# Minibinder variants against a Chlamydia phosphoribosylanthranilate isomerase

The target was N-(5'-phosphoribosyl)anthranilate isomerase from Chlamydia trachomatis serovar L2. Its site was a patch of helices and loops, largely hydrophobic but with several polar and charged residues.

Target sequence: MKVKICGITHPDDAREAAKAGADYIGMIFAKDSRRCVSEEKAKYIVEAIQEGNSEPVGVFPEHSVEEILAITEATGITSIQLSGEDILFKFSQLREHFSIFYVVSVYSNGQPSAALPPMNDAVTVVYDHIGGERGSPFDWKAFSPFQHNNWMLGGGVNLWNIKEGISLLNPRGIDVSSGVERPGILRKDIFLMQALINSAKELSSSTL

Starting 69-residue minibinder: MERLNVKVVVKTLEGRIIAKQYKNISKEEARDVVYEVLKSPYLKVVIQVFNMEGKLIIIIRLDQEPLLQ

Structure prediction before any mutation:
């Protein structure tokens, strides 16, 4: 089971996520995000994890191709997450230069908001909750992922519901942000990260 | 308000096996148990969390070095 910890804002949190076995460390560059990082902070985050096995991922929900190219060059990031209305165009322009995390928004009733374009299995599809209560999952029982094996379950995943999500949907990975944060602040909880990452990997290695 | 059962089995630095059970506890109490076990210097840790129907919802299995000096 692959695990992505998204919305990392501090190099110490990135280092601890990597030590706990996170496969991907997500940083958000959107100025309107409460979890936004500067290019300078992103460089420190990348440096904090560069000797481990975790991959930094830049999250660009509203950025132009030119902005993405400038930020990735400045930070050394080689994996990017794309979302939003222009995703098809950005994907077409950027797929040959980066490892891509391609977001499909899913409504609370479990219905995906859009279909996938042609893509190879190296592209990671991330299903994320839209329009629902913040920090809650969409209807997993009503959801069917597209025919694309390399996909991650996102939106409202936490330590308490992760077994259900894995058992129902069998994702290649999970994407977690608020589910491992300290209450009232935008910093990660080290022990929640360790517990969630370990449980995800133990649950997926189980055979009956 | 969800209620949970928690089983903890740990191996101490001296090689002693300790088993504890926490029955009918809150989600917040279960989180506190997980925190205290993970920050303690055990050689091996197994934590299992069950719902009141007996269904496993969390499993943590670690071989770990002491994190605190």
């Amino acid at each position: 089971m692959k695990v992505k910890i998204c919305g990392i804002t501090h190099p110490d949190d990135a280092r601890e996520a990597a030590k706990a076995g996170a496969d991907y460390i997500g940083m958000i560059f959107a100025k309107d995000s409460r979890r936004c990082v500067s290019e300078e902070k992103a460089k420190y985050i990348v440096e904090a994890i560069q000797e481990g096995n975790s991959e930094p991922v830049g999250v660009f929900p509203e950025h132009s191709v030119e902005e993405i190219l400038a930020i990735t060059e400045a930070t050394g990031i080689t994996s990017i997450q794309l979302s939003g209305e222009d995703i098809l165009f950005k994907f077409s322009q950027l797929r040959e230069h980066f490892s891509i995390f391609y977001v499909v928004s899913v409504y609370s009733n479990g219905q995906p908001s859009a279909a996938l374009p042609p893509m190879n299995d190296a592209v990671t599809v991330v299903y994320d909750h839209i329009g629902g209560e913040r920090g809650s999952p969409f209807d997993w029982k009503a959801f069917s992922p597209f025919q694309h094996n390399n996909w991650m379950l996102g939106g409202g995943v936490n330590l308490w519901n992760i077994k259900e999500g894995i058992s129902l949907l069998n994702p290649r990975g999970i994407d977690v942000s608020s589910g491992v944060e300290r209450p009232g602040i935008l910093r990660k909880d080290i022990f929640l990260m360790q517990a969630l990452i370990n449980s995800a990997k133990e649950l997926s290695s189980s055979t009956l | 308000m969800e209620r949970l059962n928690v089983k903890v089995v740990v191996k101490t630095l001296e090689g002693r096996i300790i088993a504890k059970q926490y029955k009918n506890i809150s989600k917040e109490e279960a989180r506190d148990v997980v925190y205290e076990v993970l920050k303690s210097p055990y050689l091996k840790v197994v934590i299992q969390v069950f719902n009141m129907e007996g269904k496993l919802i969390i499993i943590i299995r670690l071989d770990q070095e002491p994190l605190l000096q």

On the target, loops supplied L159, W160, R182 and D189, and helices supplied K163, F191, L192, Q194, A195, N198 and S199. The binder met them mainly with helix 1 and strand 4. All structures and binding outcomes here were computed, and none had experimental support. In each round a script mutated the best design so far, called the template, and the variant was compared with it.

1. The model suggested that K27E, in helix 1, left affinity for the target lower than before. Binder K27 had rested against target W160, and the variant could not be placed reliably. Lysine can offer an aromatic ring a long aliphatic stem and a positive charge, so the shorter, negative glutamate was probably a poorer partner. The template was kept.

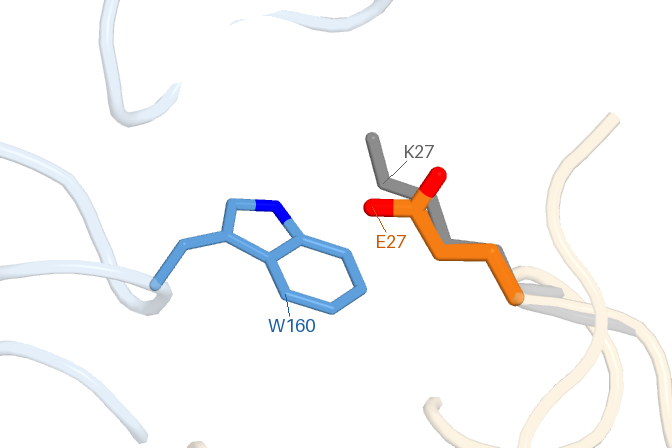
K27E near target W160, with the old binder laid onto the new pose, the old side chain in gray, the new one in orange and the target in blue. Here and below, any dashes link polar atoms that lie close in one sampled model; the description keeps to bonds found in a majority of the models.

2. Owing to R61H, in strand 4, the complex was predicted to weaken. Binder R61 had made a backbone hydrogen bond to target N198 and a salt bridge with target E202. Histidine is shorter and mostly neutral, which may have cost the salt bridge, although the variant's pose was too uncertain to tell. R61 stayed.

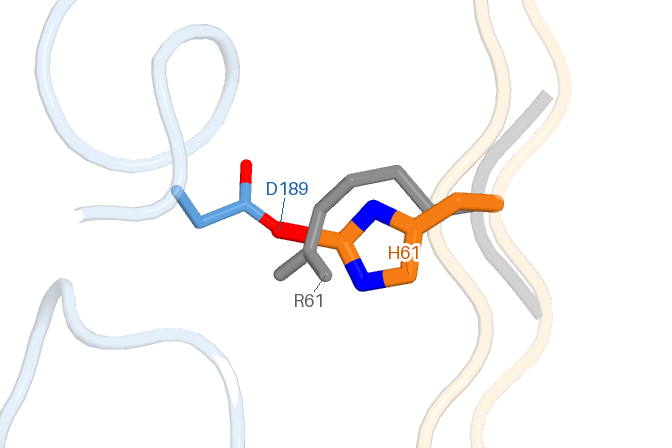
R61H with target D189, the old binder overlaid on the new pose.

3. The pair K27I (helix 1) and I59N (strand 4) came out about equivalent to the template in predicted binding. The binder sat differently, and its I27 found no lasting contact to replace target W160. Binder I59 had touched target L203 and hydrogen-bonded through its backbone to S199, whereas N59 lay against target P183. Given the changed pose, the tie did not show that either mutation was harmless in the original arrangement. Neither was carried forward.

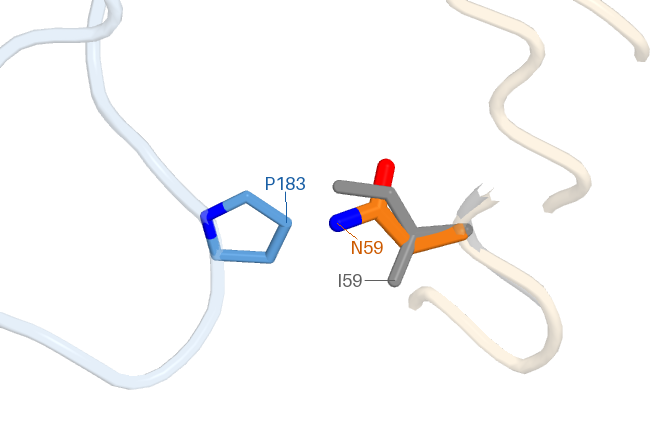
I59N with target P183, the old binder overlaid on the new pose.

4. Carrying L38W in helix 1, the binder was predicted to bind less well than the template. Its L38 had fitted against target A195, and no dependable pose emerged with tryptophan. A small alanine lets a partner helix approach closely, perhaps leaving too little room for an indole ring. The mutation was dropped.

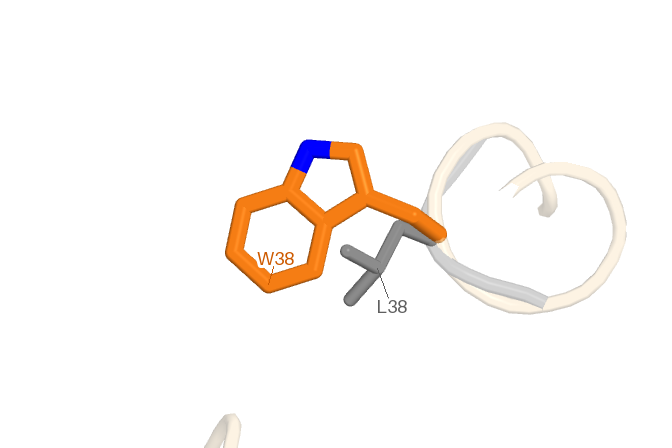
L38W, with the old binder overlaid on the new pose and no target residue close enough to draw.

5. According to the model, Y35W in helix 1 lowered affinity. Binder Y35 had hydrogen-bonded to target D189 while lying against F191 and L192. The variant's placement was unresolved, but tryptophan's greater bulk and lack of a hydroxyl plausibly suited this partly polar spot less well. Y35 was retained.

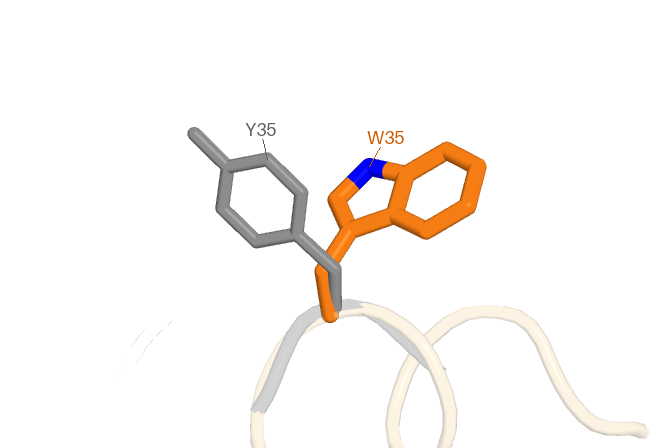
Y35W, with the old binder superimposed on the new pose and no target residue within drawing range.

6. With I58N and L62S, both in strand 4, the modelled complex weakened. Binder I58 had covered target L159 and W160, and binder L62 had leaned on target N198. The variant had no trustworthy pose. Loss of hydrophobic surface was a likely cause, though the two mutations could not be separated, and both were discarded.

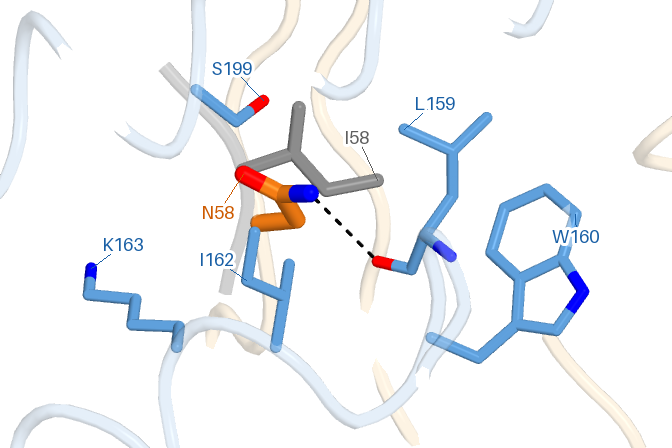
I58N with target L159, W160, I162, K163 and S199.

7. Set against the template, I60N in strand 4 gave roughly equivalent predicted binding. Binder I60 had touched target A195 and N198, while the asparagine variant could not be positioned with confidence. The contacts did not explain the tie, and the template stood.

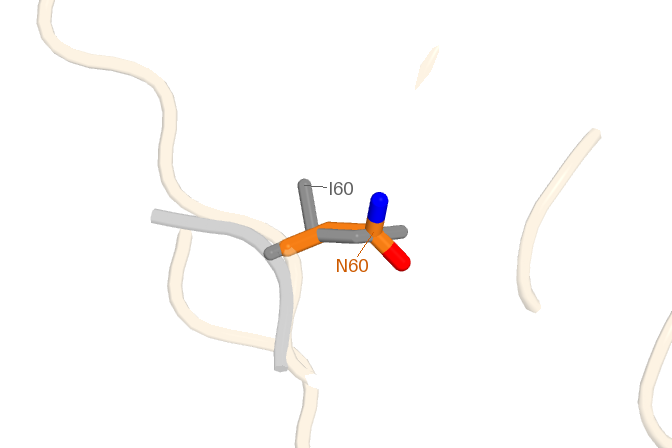
I60N, with the old binder overlaid on the new pose and no target residue near enough to show.

8. Carrying R31M in helix 1, the binder improved on the template in predicted binding. Its R31 had contacted only target W160, whereas M31 reached L159 as well, and binder Y35 gained a contact with target R182. The flexible, uncharged methionine may have fitted the hydrophobic loop better, or removing a positive charge near target R182 may have helped. This variant became the template.

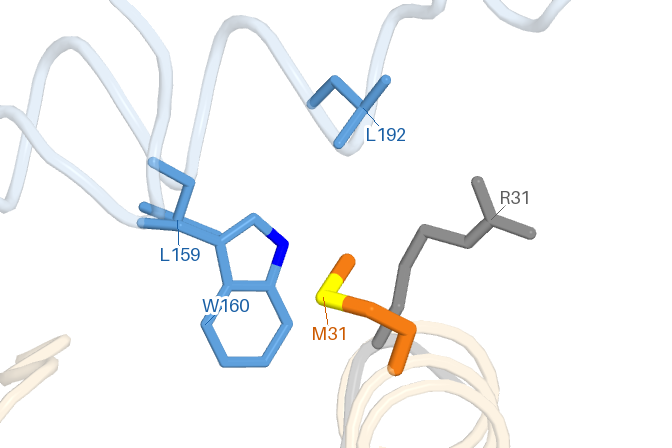
R31M with target L159, W160 and L192.

9. The model suggested that Y35R, in helix 1, left affinity about where it was. The tyrosine had lain against target R182, F191 and L192; arginine kept F191 and formed a salt bridge with D189. Elsewhere, binder L38 moved from target F191 to A195, binder L56 gained a backbone hydrogen bond to target K163, and binder M31 lost target L159. Gains and losses appeared to cancel, and Y35 stayed.

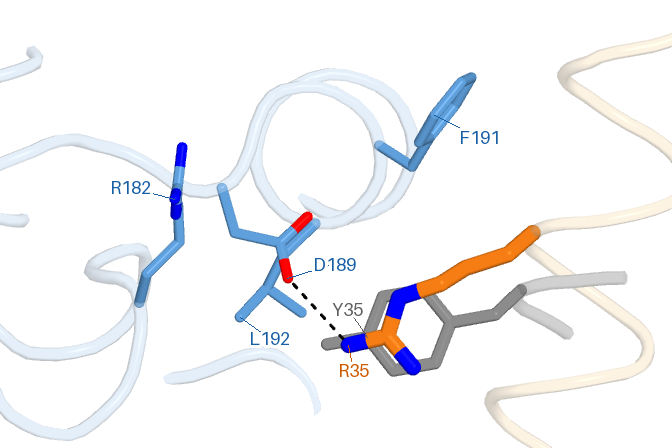
Y35R with target R182, D189, F191 and L192.

10. Owing to K27E, this time alongside M31 in helix 1, the complex was expected to weaken. Binder K27 had still been touching target W160, and glutamate again left the pose in doubt. Agreement with round 1 supported the inference that an acid at this position suited the ring poorly. The template was unchanged.

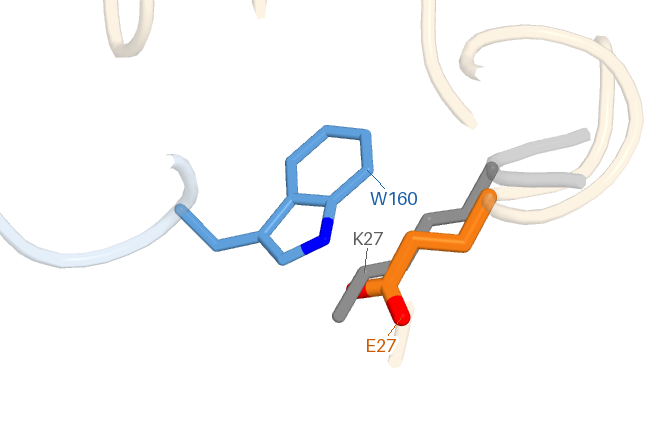
K27E with target W160.

11. The combination of M31I (helix 1) and I59Y (strand 4) was far worse than the template in computed binding. Binder M31 had spanned target L159 and W160, while binder I59 had contacted target E202 and L203 and made a backbone hydrogen bond to S199. No reliable arrangement was found for the variant. The branched isoleucine, the bulky tyrosine or both may have fitted badly, and neither was kept.

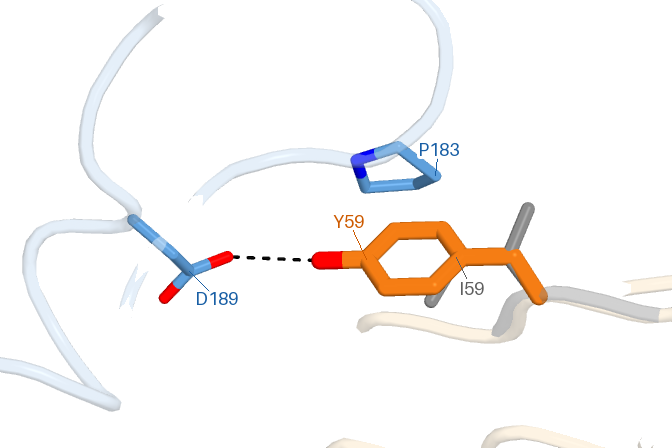
I59Y with target P183 and D189, the old binder overlaid on the new pose.

12. Carrying I58M in strand 4, the binder was greatly improved in predicted binding over the template. Its M58 touched target L159 and W160, just as isoleucine had. Around it, binder Y35 regained its hydrogen bond to target D189, and binder L38 and V49 picked up target A195 and W160, respectively. Binder M31, I59 and R61 lost their respective packing against target L159, L203 and E202. The longer, unbranched side chain may have let the interface settle more favorably around W160. The variant became the template.

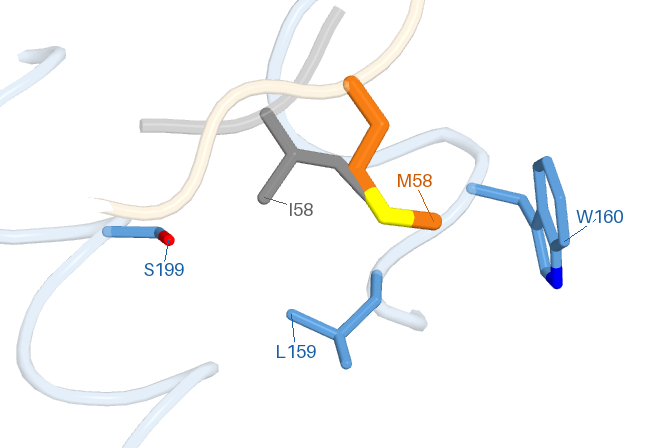
I58M with target L159, W160 and S199.

13. The model indicated that M31D (helix 1) with I59D (strand 4) raised affinity. Binder D31 stayed against target W160 and added a hydrogen bond to it, and binder A30 also came into contact with that residue. Binder D59 only grazed target S199, without the earlier backbone hydrogen bond. Aspartate can accept a hydrogen bond from the indole NH, a plausible source of the gain, but neither mutation was tested alone. Both entered the template.

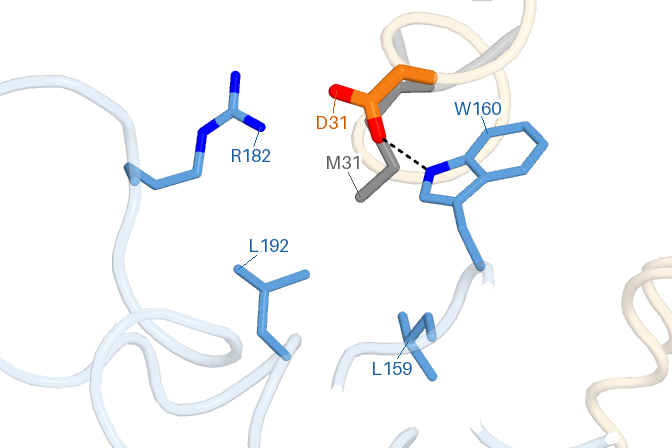
M31D with target L159, W160, R182 and L192.

14. With D32R (helix 1) and M58L (strand 4), the predicted complex weakened. Binder position 32 had no persistent target contact before or after, and L58 still met target L159 and W160. Binder V34 gained contact with W160 as A30 lost it. The contacts did little to explain the decline, which could have reflected leucine's shape or the charge reversal. Both mutations were dropped.

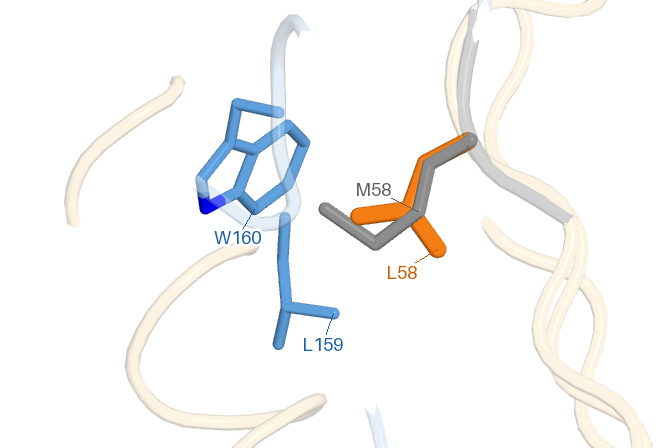
M58L with target L159 and W160.

15. Compared with the template, L4F in strand 1 gave better predicted binding. Both leucine and phenylalanine lay against target W160, so the binder acquired no new partner. The aromatic ring probably covered the indole more fully. F4 was carried forward.

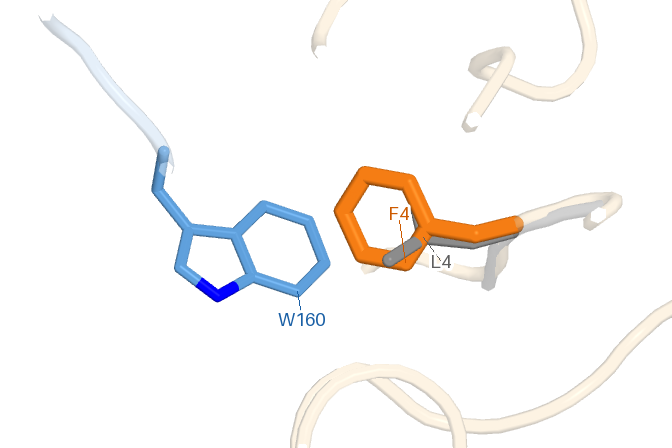
L4F with target W160.

16. Carrying Y35D (helix 1) and M58F (strand 4), the binder was severely impaired in predicted binding relative to the template. Its Y35 had engaged target R182, D189, F191 and L192, and its M58 had covered target L159 and W160. The pose changed, and neither new residue held a consistent contact. Aspartate may have been repelled by target D189, and phenylalanine may have been too bulky or rigid, but their effects were not separable. The template was kept.

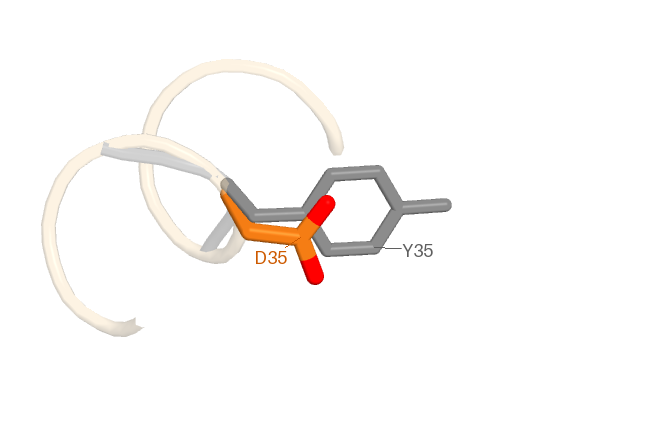
Y35D, with the old binder overlaid on the new pose and no target residue close enough to draw.

The best design overall came from round 15 and differed from the start by L4F, R31D, I58M and I59D. Its predicted binding was far better than the start's, and its interface was modelled with confidence.

Final sequence: MERFNVKVVVKTLEGRIIAKQYKNISKEEADDVVYEVLKSPYLKVVIQVFNMEGKLIMDIRLDQEPLLQ

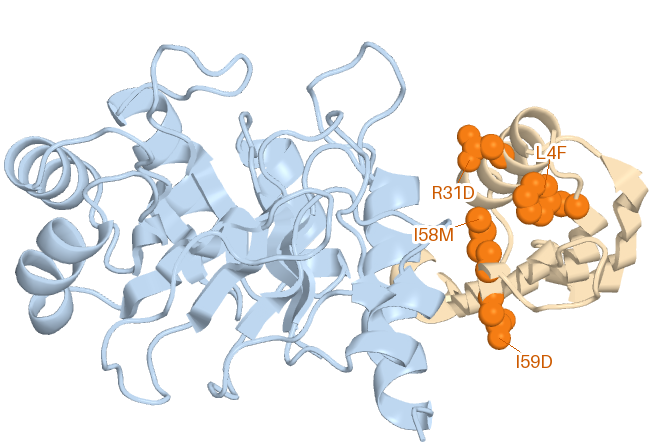
The whole final complex, with the target in pale blue, the binder in pale orange and the side chains that differ from the start as orange spheres.

The predictions favored a binder that surrounded target W160, here with F4, K27, A30, D31, V49, I57 and M58. The clearest preferences were a flexible hydrophobic methionine at binder position 58 and an aromatic ring at position 4. At position 31, methionine outranked arginine, and a hydrogen-bonding aspartate did better still when paired with I59D.

Beyond that cluster, the favored binder placed Y35 between target D189 and the hydrophobic F191 and L192, where arginine was about as good. It kept a moderately sized L38 against target A195 and laid I60, R61 and L62 along the target helix bearing A195 and N198. The predictions argued against glutamate at binder position 27, tryptophan at 35 or 38, and histidine at 61. They also disfavored I58N with L62S, M31I with I59Y, D32R with M58L, and Y35D with M58F, each judged only as a pair.